# Swapping side chains on a peptidase minibinder

The target is a peptidase from Bacteroidota: MIDMSIHSGKKRFMVWSFNENKISQQGLVTHGCGNNGWSGDNTRTSPEFSNTCDSHCSSLGKYKVAERGYSQWGINIKYLLYGLDSSNSNALKRTIVLHSWEAVTDEEIFPNGSAESWGCPAVSNNYMLKLDELLKASDKPLLLWIIN

The starting minibinder: QRLAYFKAFKTKSGDWAILLLFPLKNGGYKAKLSVVDEAENMMDADVRTYFFEVKTVEEAVRKARELAN

Computed backbone of the complex, before any changes:
């Protein structure tokens, strides 16, 4: 789950373990810069959301975490995201994927905001390694849920 | 590796440049500069990448603008 109501400098990407009935992992994650240009972190508390192509916005809603692939960013791992709601139905067409990026740190940077993306949820390289192990080991599709 | 500085700016040609600085133990910074062409999304963009070391943030920004433009 990614809670975009949380300041971008705080760990707002949480993994829930049903076996342990707790948050098993958490980390920083980017949101899209929207119409503000690639500002660094100006939208740290007030991101825009949109399903529109070329908006550079994140889209709220449920995603199926799908095929693993190559990303030119971070540690070169991506997961395709299929939008399951009307609010994120264009995710595949918009190339919204889960990936990593060196601009995203392991530790919280509050009150500074995390770097912005063009709409993809990007995480730190180390957090992506942990997510990749979880996703590769899963026998079933996993849900990514972006809320605000 | 801790991010010390992030700057994004437009190049003369309209591409985006992204400068990341990571502090070195002896002072100064290791820099990664990515020049991202205009595309619909980051996954499809062509990216030129530069690595360099500088002593100050001001030097890093100056060199980034030279390399990106």
């Amino acid at each position: 789950m990614i809670d975009m109501s949380i300041h971008s400098g705080k760990k707002r990407f949480m993994v829930w373990s049903f076996n342990e009935n707790k948050i098993s992992q958490q980390g920083l994650v980017t949101h899209g810069c929207g119409n503000n240009g690639w500002s660094g972190d100006n939208t740290r508390t007030s991101p825009e959301f949109s399903n529109t192509c070329d908006s550079h916005c994140s889209s709220l809603g449920k995603y199926k975490v799908a095929e693993r692939g190559y990303s030119q960013w971070g540690i070169n791992i991506k997961y395709l995201l299929y939008g399951l709601d009307s609010s994120n139905s264009n995710a595949l067409k918009r190339t919204i994927v889960l990936h990593s990026w060196e601009a995203v740190t392991d530790e919280e940077i509050f009150p500074n905001g995390s770097a912005e993306s063009w709409g993809c949820p990007a995480v730190s390289n180390n957090y992506m390694l942990k997510l990749d192990e979880l996703l590769k080991a899963s026998d079933k599709p996993l849900l990514l849920w972006i809320i605000n | 590796q801790r991010l010390a500085y992030f700057k994004a700016f437009k190049t003369k040609s309209g591409d985006w440049a992204i400068l990341l600085l990571f502090p070195l133990k002896n002072g100064g910074y290791k820099a990664k500069l990515s020049v991202v062409d205009e595309a619909e999304n980051m996954m499809d963009a062509d990216v030129r990448t530069y690595f360099f070391e500088v002593k100050t943030v001001e030097e890093a920004v100056r060199k980034a603008r030279e390399l990106a433009n």

All structures and outcomes here are computed predictions, untested by experiment.

## Round 1

Bearing arginine in place of Ser34, the binder is predicted to hold the target about as strongly as before. Ser34, on the third strand, only grazes the target's Trp73. Arginine rests against that ring and hydrogen bonds to the target's Gln72 backbone, but the binder's Val47 loses touch with Trp73, perhaps cancelling the gain. The template, meaning the best design so far, remains the starting sequence.

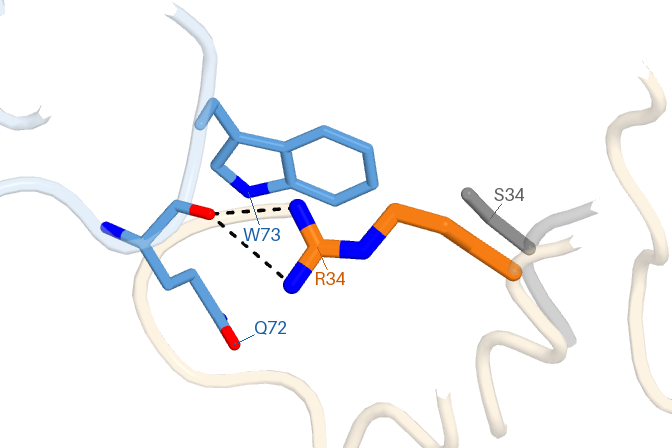
Arginine (orange) in place of Ser34 (gray), with the target's Gln72 and Trp73 (blue). The close-ups each come from a single predicted structure, whose polar contacts are dashed; the discussion ignores those that don't recur across predictions.

## Round 2

Following a swap to tyrosine in place of Val47, the target is expected to be bound less well than by the template. Val47 sits on the fourth strand, against the target's Trp73. The variant cannot be placed reliably on the target, so a lack of room for the larger ring is only a guess.

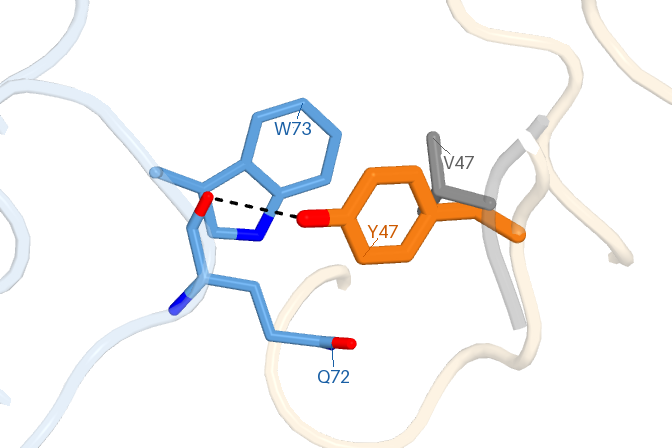
Tyrosine in place of Val47, beside the target's Gln72 and Trp73.

## Round 3

Given valine in place of Asp37 and histidine in place of Ala45, the variant is expected to fall short of the template. Both are loop residues: Asp37 skims the target's Trp118, and the Ala45 backbone hydrogen bonds to the target's Gln72. No dependable binding arrangement emerges, and either swap could be responsible.

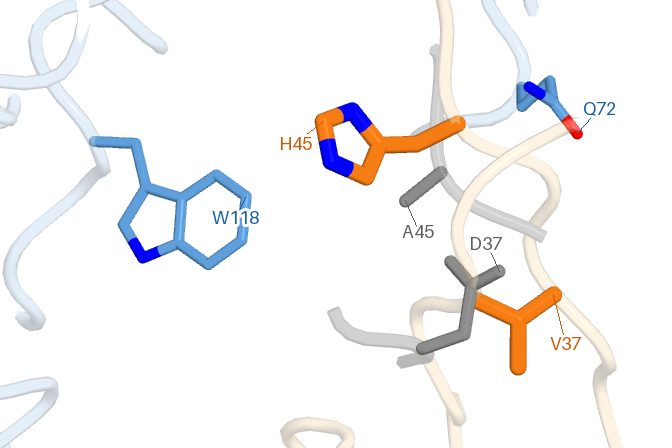
Valine in place of Asp37 and histidine in place of Ala45, with the target's Gln72 and Trp118.

## Round 4

With asparagine in place of Lys32 and threonine in place of Val36, predicted affinity sinks below the template's. On the third strand, Lys32 forms a salt bridge with the target's Glu102, and Val36 leans on the target's Trp73. The variant's position is uncertain, but removing the charge or making a greasy contact more polar could each hurt.

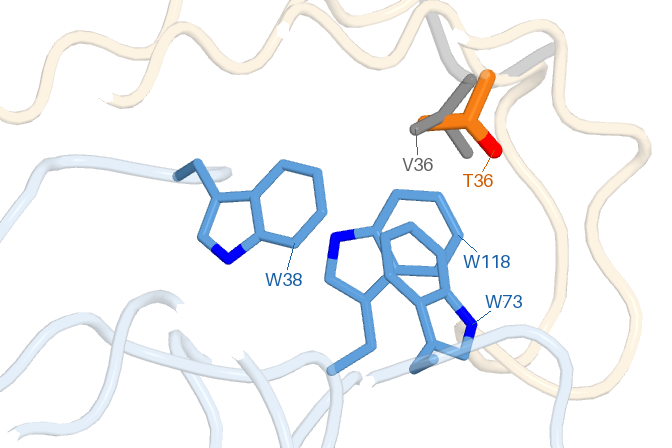
Threonine in place of Val36, near the target's Trp38, Trp73 and Trp118.

## Round 5

Incorporating methionine in place of Ala45 is predicted to reduce affinity, and leaves no trustworthy model of the complex. Ala45 bonds to the target's Gln72 through its backbone, which methionine could also do in principle. The longer side chain may simply not fit where the two chains run so close.

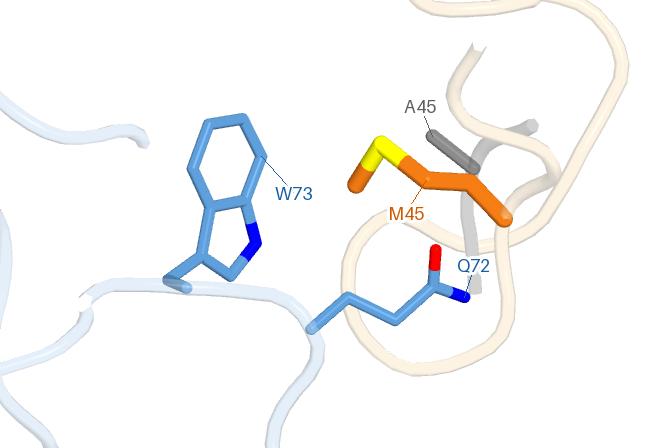
Methionine in place of Ala45, beside the target's Gln72 and Trp73.

## Round 6

Bearing glutamate in place of Met43, the binder is predicted to grip the target more strongly. In this loop position, methionine lies against the target's Ser71, Trp73, Thr95, Val97 and His99. Glutamate gives up Trp73 and His99 but adds a salt bridge to the target's Lys78, a hydrogen bond to Ser71 and a backbone hydrogen bond to Gln72. Nearby, the binder's Glu38 gains a hydrogen bond to the target's His56.

A site occupied by a hydrophobic residue can still offer polar partners, and engaging them probably explains the gain. This variant becomes the template.

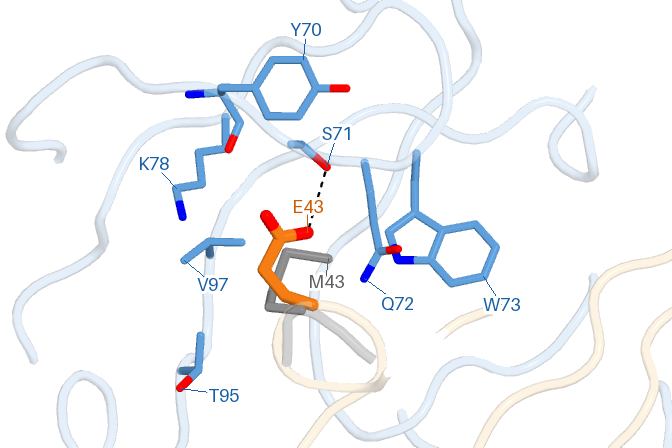
Glutamate in place of Met43, among the target's Ser71, Gln72, Lys78, Thr95 and Val97.

## Round 7

Following a swap to aspartate in place of Asn41, modelled binding is weaker than the template's. From the same loop, Asn41 hydrogen bonds to the target's Arg94 backbone and touches Thr95. Aspartate makes only glancing contact, and the bond between the binder's Glu38 and the target's His56 disappears, as does a salt bridge from the binder's Glu40 to Arg94. Asparagine's amide can donate a hydrogen bond whereas a carboxylate cannot, which may be the difference.

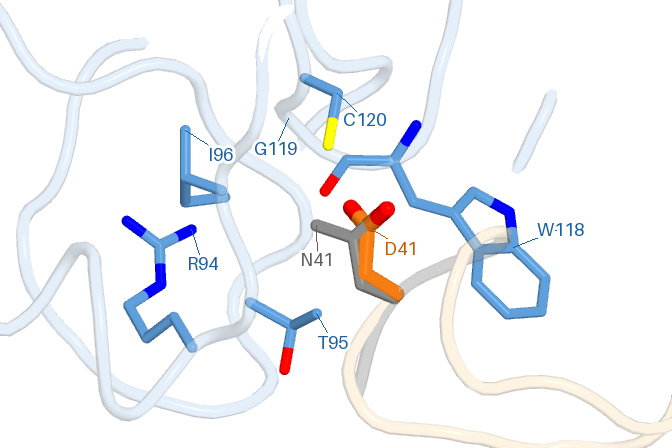
Aspartate in place of Asn41, near the target's Arg94, Thr95, Ile96 and Trp118.

## Round 8

Given glutamine in place of Glu43 and tyrosine in place of Ala45, the variant is expected to bind far less well than the template. It has no convincing placement on the target. Glutamine lacks the charge that pairs with the target's Lys78, and tyrosine adds bulk where methionine already fared poorly, but their effects cannot be separated.

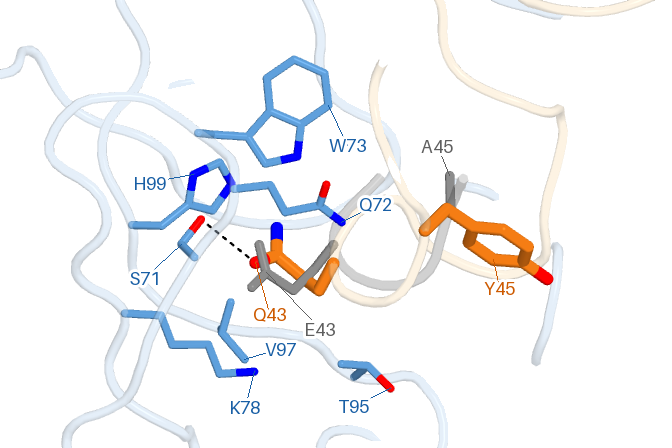
Glutamine in place of Glu43 and tyrosine in place of Ala45, with the target's Ser71, Gln72, Trp73 and Lys78.

## Round 9

With leucine in place of Asn41 and methionine in place of Glu43, computed affinity drops far below the template's. Neither side chain can make the earlier polar links to the target's Arg94 backbone, Ser71 or Lys78, and the complex becomes uncertain. The starting design has a defined interface and differs only at position 41, so leucine seems to do harm of its own.

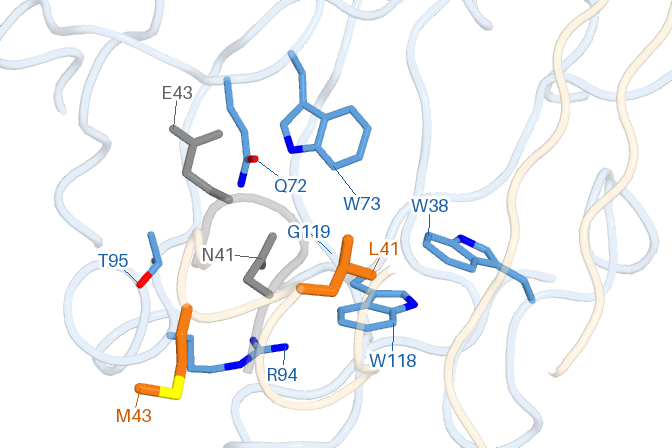
Leucine in place of Asn41 and methionine in place of Glu43, laid onto the earlier design's pose near the target's Gln72, Trp73, Arg94 and Thr95.

## Round 10

Incorporating serine in place of Asn41 is predicted to boost affinity. Asparagine hydrogen bonds to the target's backbone at Arg94, while serine does so at both Arg94 and Thr95. The binder's Glu40 loses its salt bridge to Arg94 and its Asp44 loses a hydrogen bond to Thr95, but the close fit of a small hydroxyl appears to outweigh this. Ser41 joins the template.

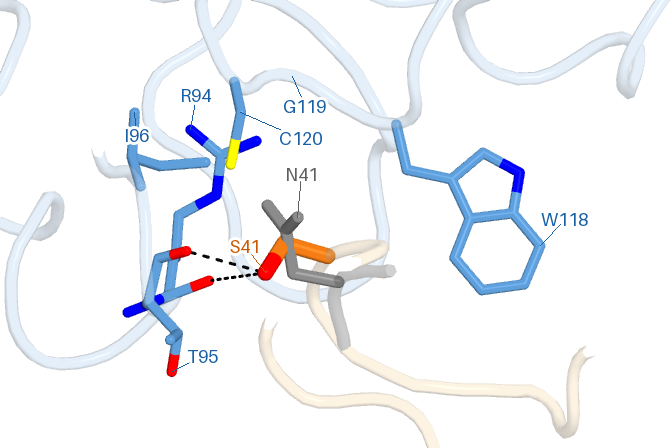
Serine in place of Asn41, near the target's Arg94, Thr95, Ile96 and Trp118.

## Round 11

Bearing arginine in place of Ser34 and alanine in place of Asp44, the binder has essentially unchanged predicted affinity. Arginine repeats its earlier trade, reaching the target's Gln72 backbone while the binder's Val47 parts from the target's Trp73. In the loop, alanine touches the target's Thr95 as aspartate does. Neither swap is kept.

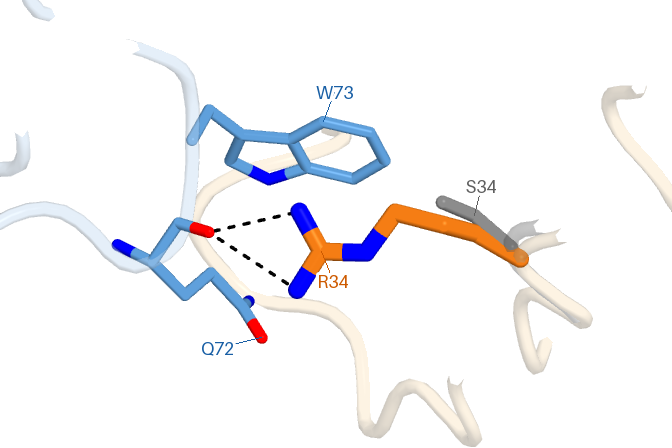
Arginine in place of Ser34, beside the target's Gln72 and Trp73.

## Round 12

Following a swap to arginine in place of Ser41, the target is expected to be bound far more weakly than by the template. Arginine still touches the target's Arg94 and Thr95, but exchanges serine's bonds to their backbone for one to the backbone of Lys93. The binder's Glu38 and Ala39 also lose their hydrogen bonds to the target's His56, suggesting that the long side chain displaces the loop.

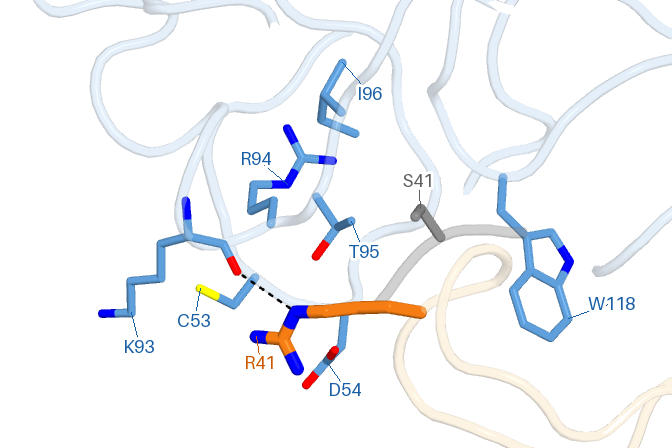
Arginine in place of Ser41, with the target's Cys53, Asp54, Lys93, Arg94 and Thr95.

## Round 13

Given leucine in place of Trp16 and tryptophan in place of Glu40, the variant is expected to surpass the template in binding. On the second strand, leucine keeps contact with the target's Trp38 and Trp118, though not Gly37. In the loop, Glu40 hydrogen bonds to the backbone of the target's Asp54 but brings two negative charges together. Tryptophan lies against the target's Cys53, Asp54 and Arg94, as glutamate does, and also reaches Lys93.

Less repulsion and broader contact could explain the gain, although neither swap is tested alone. Both enter the template.

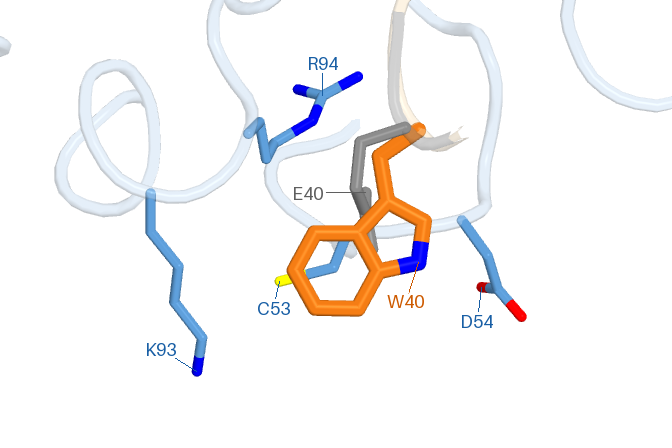
Tryptophan in place of Glu40, with the target's Cys53, Asp54, Lys93 and Arg94.

## Round 14

With methionine in place of Asp44, modelled affinity stays about level with the template's. Either side chain rests against the target's Thr95, and methionine finds no additional partner, so charge seems to matter little here. The template keeps Asp44.

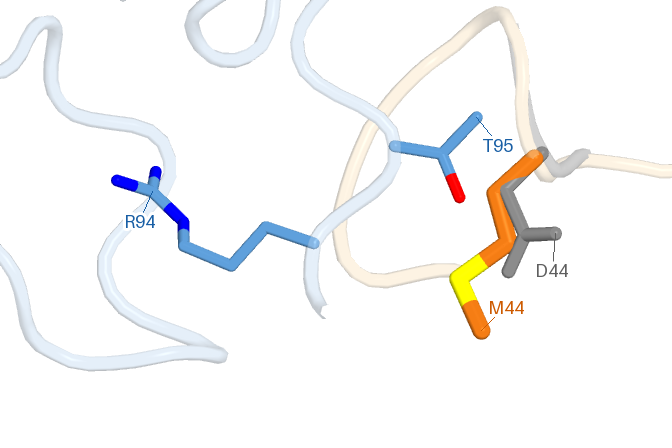
Methionine in place of Asp44, near the target's Arg94 and Thr95.

## Round 15

Incorporating tyrosine in place of both Leu3 and Ser41 is predicted to reduce affinity sharply. Leu3, near the binder's amino terminus, contacts the target's Ala103 and Thr105, while Ser41 bonds to the target's Arg94 and Thr95 backbone. The new contacts cannot be read reliably. Crowding at position 41 would fit the arginine result, though Tyr3 may contribute.

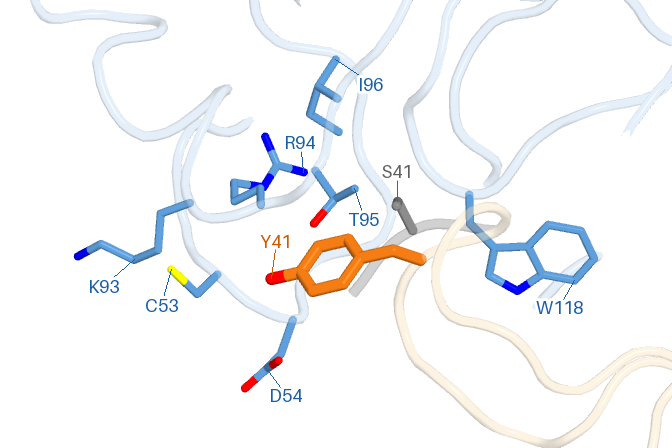
Tyrosine in place of Ser41, with the target's Cys53, Asp54, Lys93, Arg94 and Thr95.

## Round 16

Bearing proline in place of Glu43, the binder is predicted to hold the target far less strongly, and no credible bound structure results. Proline has no carboxylate for the target's Lys78 and Ser71. It also restricts the backbone and lacks an amide hydrogen, which could disrupt the bond to the target's Gln72.

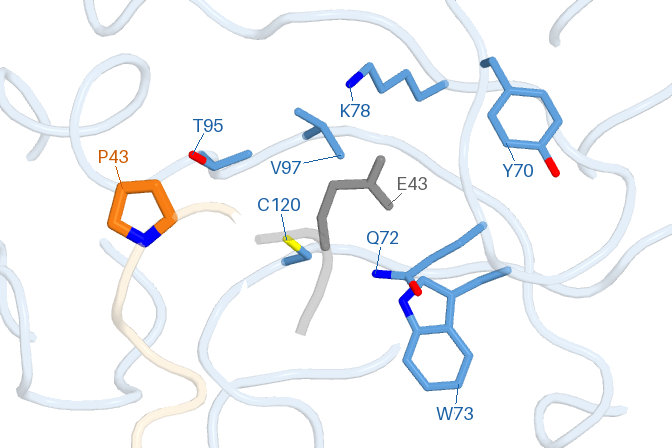
Proline in place of Glu43, laid onto the earlier design's pose near the target's Gln72, Lys78, Thr95 and Val97.

## Round 17

Following a swap to asparagine in place of Asp44, the target is expected to be bound about as well as by the template. The neutral amide preserves contact with the target's Thr95, again suggesting a tolerant position. The template is unchanged.

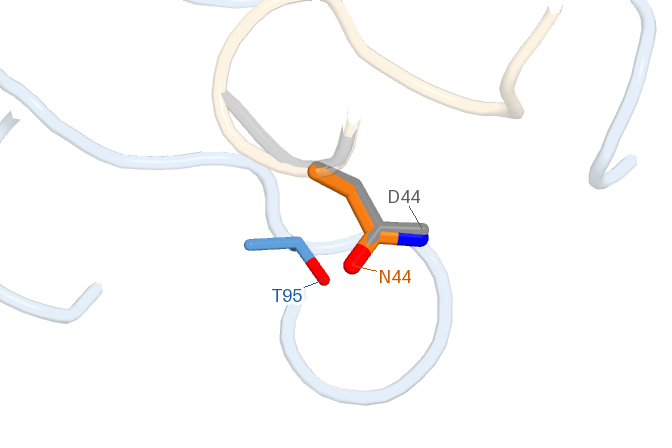
Asparagine in place of Asp44, beside the target's Thr95.

## The best design

The best design carries Leu16, Trp40, Ser41 and Glu43. Its interface is modelled with confidence, and its predicted binding is far better than that of the starting design.

Its sequence: QRLAYFKAFKTKSGDLAILLLFPLKNGGYKAKLSVVDEAWSMEDADVRTYFFEVKTVEEAVRKARELAN

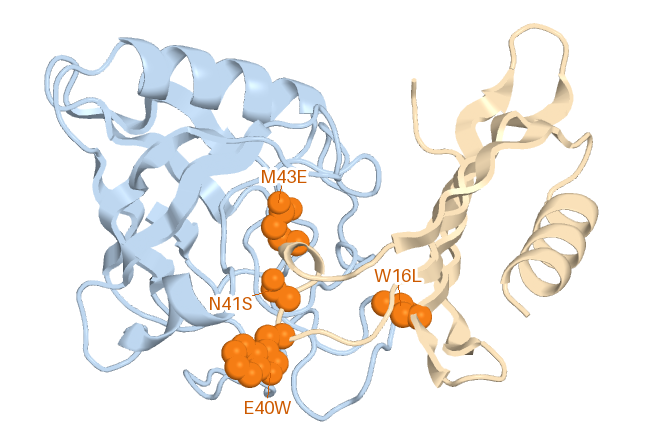
The whole complex, with the target pale blue, the binder pale orange and the side chains that differ from the start as orange spheres.

## What this target wants

The predictions favor a binder loop closely matched to the target's polar groups. At binder position 43, they prefer glutamate, which meets the target's Lys78 and Ser71. At 41, they prefer a small hydrogen bond donor, with serine the best tried, facing the target's Arg94 and Thr95 backbone. Tryptophan at 40 and leucine at 16 are favored as a pair.

Hydrophobic contacts supply much of the rest. The binder's Met42, never varied, nestles among the target's Trp38, Trp73, Trp101 and Trp118, and binder residues Leu16, Ile18, Val36 and Val47 help cover those rings. The predictions also support keeping Ala45 small and retaining Lys32 opposite the target's Glu102, although that lysine is only changed together with Val36.

They argue against bulk or a negative charge at binder position 41, proline or a return to methionine at 43, large residues at 45 and tyrosine at 47. Positions 34 and 44 accept the swaps tried, with no predicted benefit.